User: What surface does this minibinder cover on its target, a DUF218 domain-containing protein from Candidatus Kaiserbacteria?

Target: MPPREQFVALLDSQALRKGDVAFVMQGDGLSRAARAAQLVRDGFAPRAAIVGNADYRSYGSFPSGEVRDEMVRLGLDKDEIFFEETAPHTRAEAVRAMELAKEHDWKTILIVTSPHHQYRAFLTLLKAMRDAGLNLSLVNAVAPLPWDEPLPWGVRRGLLPQEFDRIDAYQKKGDVASYEEGIAYMKAHV

Starting binder: MYELKPSEIITVMQYFKRDGKEIYRVRIVDKKTKKIKFIYVDLKEMKRLIKIFRKQQPELAKGR

Reply: It covers a target loop bearing Y56, Y59 and F62, a proline-rich loop around P150 and P152, and helical residues including L30 and E66. Every structure and effect described here is computed, not measured. Each mutant is compared with the template, the best design so far.

User: What does I9→M/M13→L/F53→E do?

Reply: Binder I9 rests on target Y56 and F62, M13 on target L30, and F53 on target P152. The mutant is expected to be a much weaker binder, with no reliable placement. Putting a charge against proline may be costly, though that replacement is not isolated.

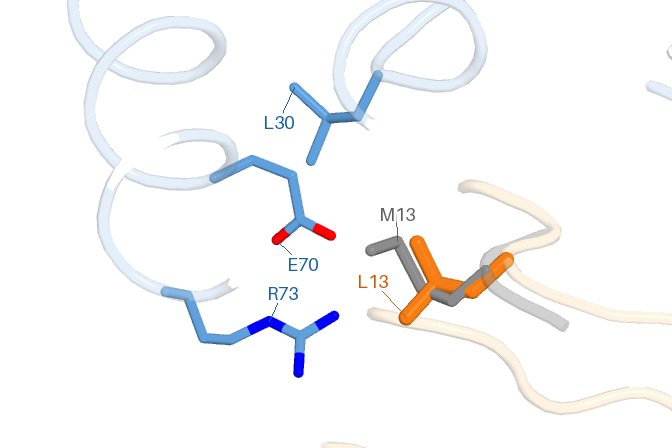
M13→L on the template's pose near target L30, E70 and R73, with the old side chain gray, the new orange and target residues blue. Each close-up shows one of several predicted models, with close polar atoms joined by dashes; the discussion ignores those that don't recur across predictions.

User: And V12→A/V29→K/R54→K?

Reply: Binder V12 contacts target E149 and L151, V29 meets target Y56, and R54 hydrogen-bonds to the target's P152 backbone. A weaker binder is expected. It docks differently, with A12 on target Y56, K54 on target Y59 and K29 lacking a steady partner. Losing anchors on both loops may permit the shift.

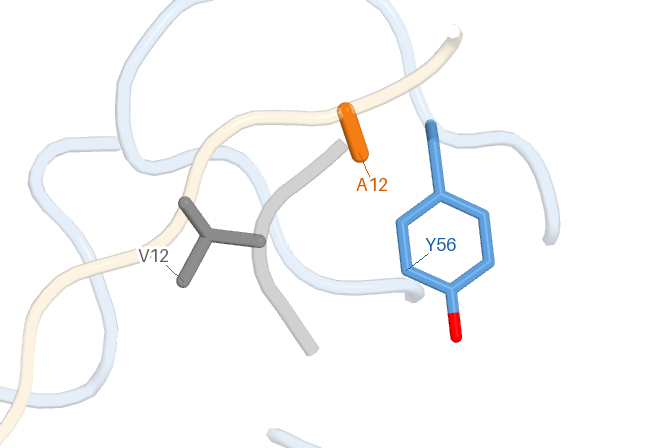
V12→A near target Y56, with the old binder laid onto the new pose.

User: How about R27→K/R54→H/L60→K?

Reply: Besides R54's backbone bond, this involves binder R27, which touches target L30 and forms a salt bridge with E66, and L60, which lies against target Y56 and R57. Expect a far weaker binder, without a trustworthy pose. Lysine at 60 could be repelled by target R57.

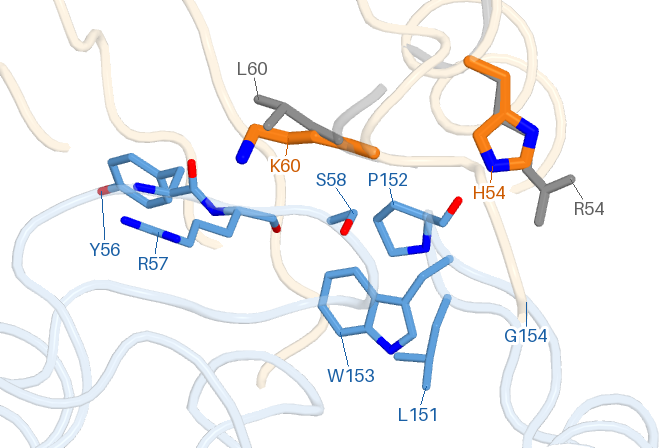
L60→K and R54→H on the template's pose, near target Y56, R57 and P152.

User: What happens with M46→Y/R54→L?

Reply: Both sit in the binder's helix, M46 against target P150 and R54 bonded to target P152. This too is expected to bind much more weakly, and its position is unresolved. Leucine's side chain cannot hydrogen-bond, and tyrosine might crowd the proline.

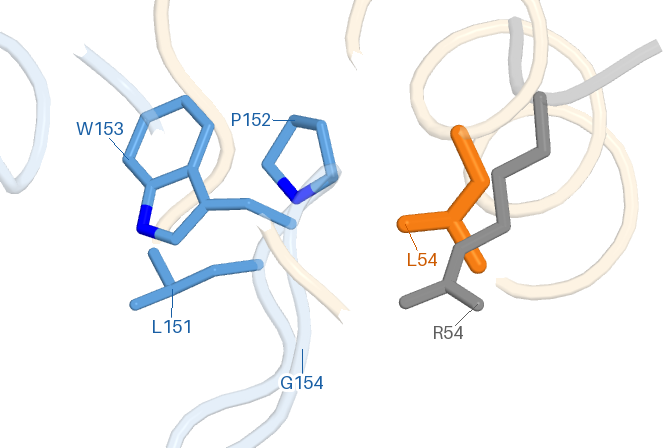
R54→L on the template's pose, beside target L151 to G154.

User: And K31→I/E59→L/R64→I?

Reply: In the binder's loops, K31 touches target Y56, E59 grazes target S58, and R64 meets target Y59 and R166, near the like charges of R120 and R166. The prediction is a much weaker binder with no dependable pose. Any relief of charge repulsion apparently fails to offset making these loops greasier.

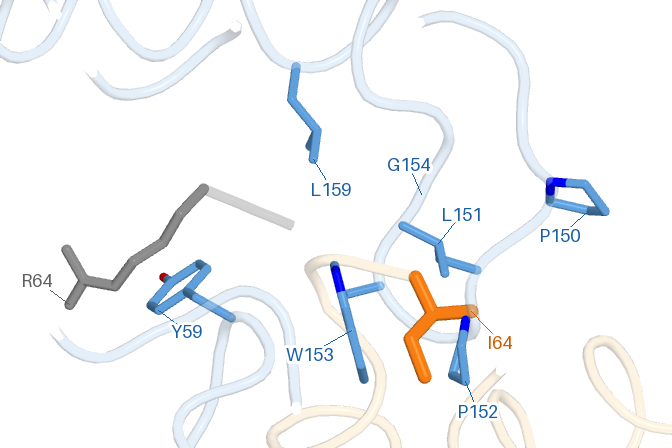
R64→I on the template's pose, near target Y59, W153 and L159.

User: What of L60→V/G63→Y?

Reply: Binder L60 leans on target Y56 and R57, while G63's backbone hydrogen-bonds to target R166. The pair is expected to make a far weaker binder, which cannot be placed with confidence. Valine has less reach, and the tail may need glycine's flexibility.

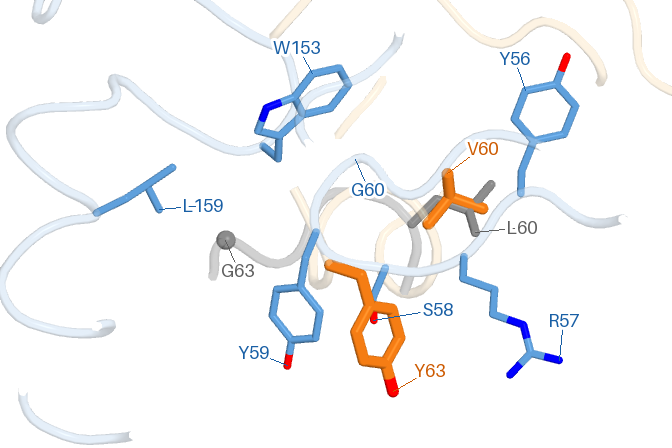
G63→Y and L60→V on the template's pose, near target Y56, R57 and Y59.

User: How does I10→V/I50→M/Q57→N fare?

Reply: Binder I10 touches target P152, I50 spans target P150 to P152, and Q57 has no lasting contact. Although the replacements are conservative, a much weaker binder is expected. No clear pose emerges, so contacts cannot explain the loss.

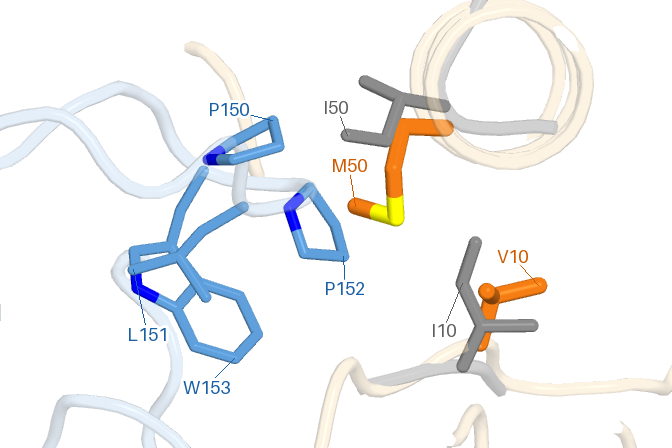
I50→M and I10→V on the template's pose, beside target P150 to W153.

User: And K31→L/F53→E/L60→S?

Reply: Binder K31 and L60 both meet target Y56, and F53 covers target P152. The mutant is expected to bind far more weakly, with uncertain docking. Glutamate and serine plausibly remove nonpolar cover from both target loops.

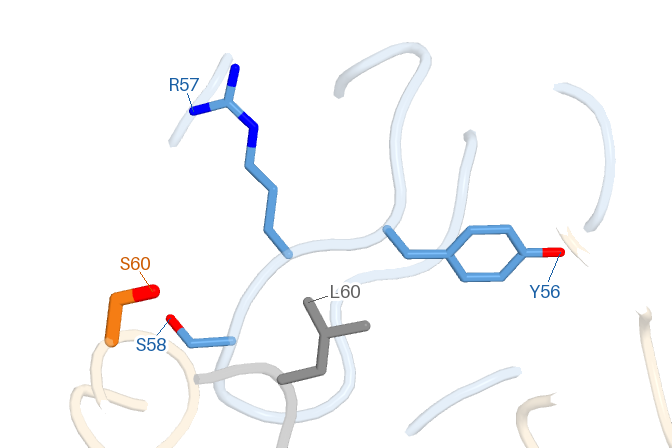
L60→S on the template's pose, near target Y56, R57 and S58.

User: What about V12→I/I50→V/F53→L?

Reply: Binder V12, I50 and F53 together line the target's E149 to P152 stretch. Their replacement is expected to give a much weaker binder, with no settled pose. All three stay hydrophobic, so their combined shape may matter.

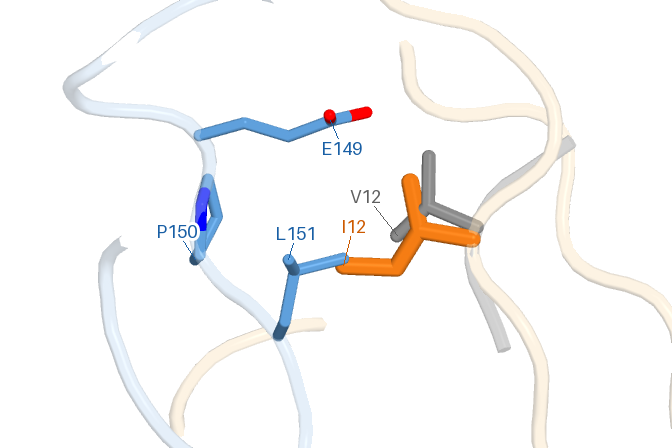
V12→I on the template's pose, beside target E149, P150 and L151.

User: What does I10→L/V12→H do?

Reply: In the binder's first strand, I10 meets target P152 and V12 meets target E149 and L151. The result is expected to be a far weaker binder. L10 keeps its partner, but H12 contacts target L30, which binder M13 leaves for target L151 and P152. Binder L43 gains target P150 while Y24 loses it. The bulkier, more polar histidine may force this rearrangement.

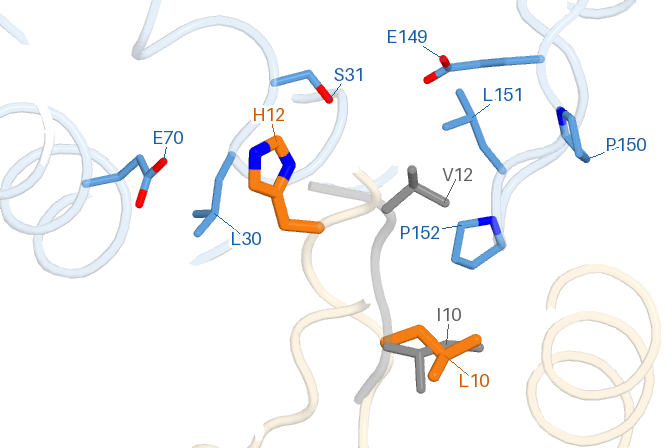
V12→H and I10→L, with target L30 and E149 to P152.

User: And A61→F/K62→I/R64→K?

Reply: In the binder's tail, A61 brushes target P152 and W153, K62 shares a backbone hydrogen bond with target Y59, and R64 lies on target Y59 and R166. A much weaker binder is expected, with no credible placement. Phenylalanine might not fit where alanine sits.

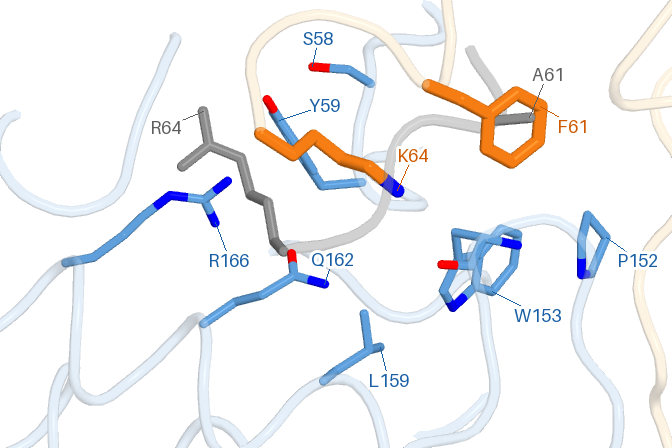
R64→K and A61→F on the template's pose, near target Y59, W153 and R166.

User: How about I9→M/V29→A?

Reply: Binder I9 lies on target Y56 and F62, and V29 also meets that tyrosine. This mutant is expected to be a stronger binder and becomes the template. M9 keeps both aromatic partners, while A29 only skims target Y56. Flexible methionine may settle better against the rings beside a smaller neighbor, but the contacts alone do not explain the gain.

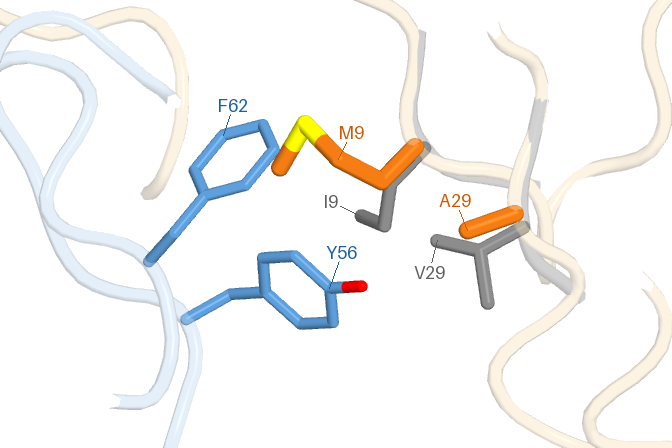
I9→M and V29→A beside target Y56 and F62.

User: What happens with Y24→F/R54→S/A61→G?

Reply: Binder Y24 rests on target P150, R54 bonds to the target's P152 backbone, and A61 lightly touches target P152 and W153. Against the new template, expect a much weaker binder whose pose is undetermined. Each replacement trims a side chain facing the proline-rich loop, and the losses may add up.

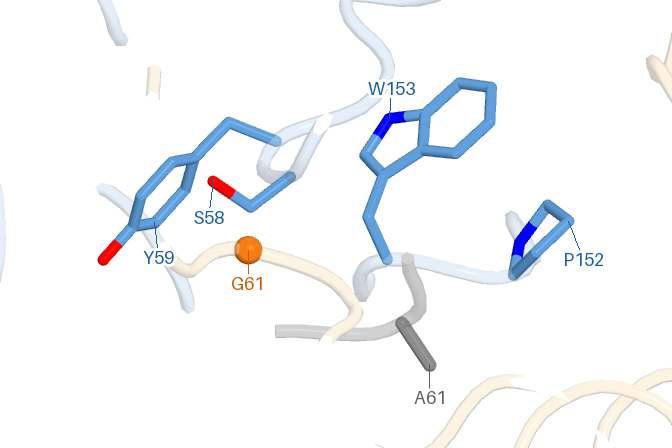
A61→G on the template's pose, near target Y59, P152 and W153.

User: And K47→E/K62→R/G63→F?

Reply: Binder K47 has no consistent partner, K62 bonds backbone to backbone with target Y59, and G63 now grazes target Y59 and Q162. The mutant is expected to bind much more weakly. E47 stays unengaged, R62 merely brushes target S58 and Y59, and F63 skims target Q162. The backbone bond disappears and binder M9 loses target F62, suggesting a loosened hold on that loop.

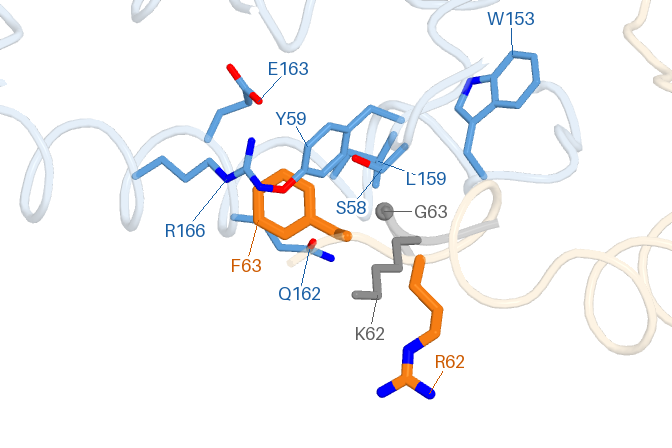
G63→F and K62→R near target S58, Y59 and Q162.

User: What of Y24→R/I50→V/R64→Y?

Reply: Binder Y24 contacts target P150, I50 covers target P150 to P152, and R64 has no steady contact in this template. A stronger binder is expected, and it becomes the template. R24 forms a salt bridge with target E149, and V50 retains target L151 and P152. Y64 lies along target L151 to V155, hydrogen-bonding to the L151 backbone. Binder T11 gains target W153, while binder Y15 meets target P146 and hydrogen-bonds to E149. Charge pairing and the tyrosine's broad contact probably outweigh losing binder M46's contact with target P150 and R54's backbone bond.

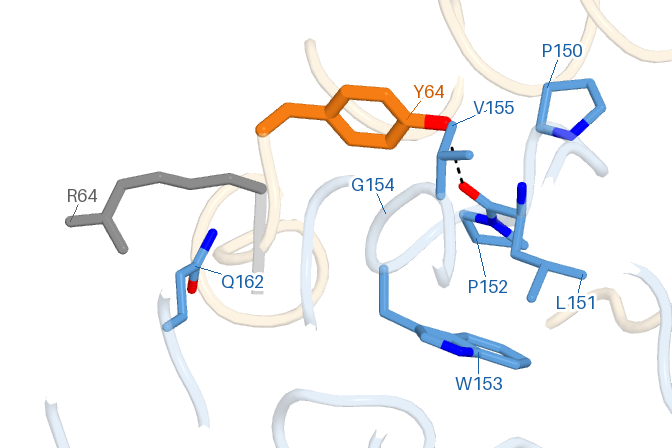
R64→Y beside target P150 to V155.

User: And M9→A/I10→A?

Reply: Binder M9 sits on target Y56 and F62, and I10 on target P152. The mutant is expected to be a far weaker binder, lacking a reliable pose. Alanines are probably too short to bridge the two target loops.

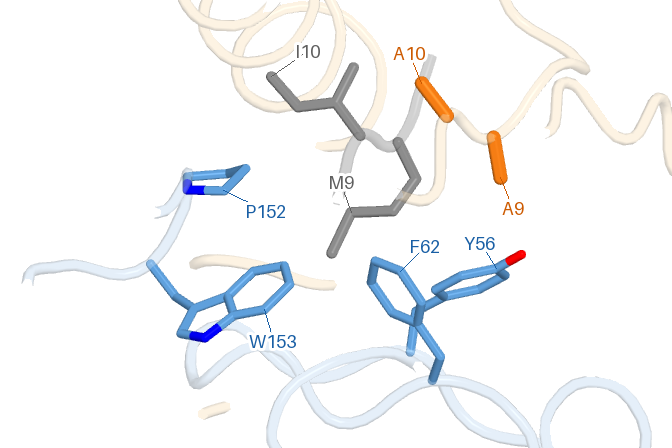
M9→A and I10→A on the template's pose, near target Y56, F62 and P152.

User: Which design is best overall?

Reply: The one carrying I9→M/Y24→R/V29→A/I50→V/R64→Y. It is expected to be a much stronger binder than the start, and its interface is predicted with confidence.

Its sequence: MYELKPSEMITVMQYFKRDGKEIRRVRIADKKTKKIKFIYVDLKEMKRLVKIFRKQQPELAKGY

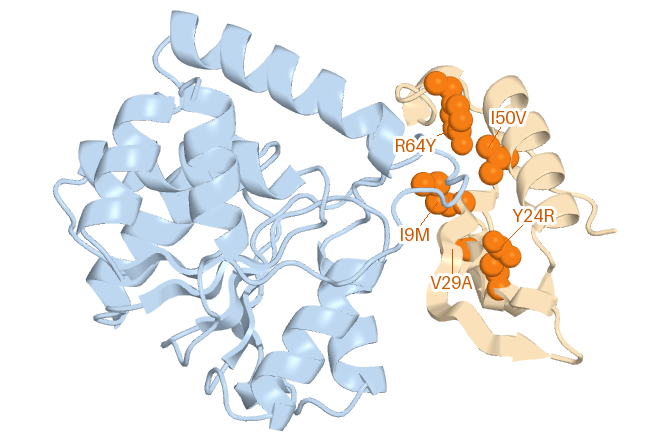
The whole final complex, with the target pale blue, the binder pale orange and side chains that differ from the start as orange spheres.

User: So what does this target want from a binder?

Reply: The predictions favor nonpolar contact with both target loops. That means methionine at binder position 9 against target Y56 and F62, leucine at 60 against target Y56 and R57, and hydrophobic side chains at 10, 50 and 53 around target P152. They also favor tyrosine at 64 along target L151 to V155, arginines at 24 and 27 pairing with target E149 and E66, and tyrosine at 15 bonding to target E149. Small residues suit 29, 61 and 63, as valine suits 12.

They disfavor alanines at 9 and 10 together, glutamate at 53, short or charged side chains at 60, and aromatic rings at 61 or 63. Every mutant combines replacements, so these preferences for single positions remain inferences.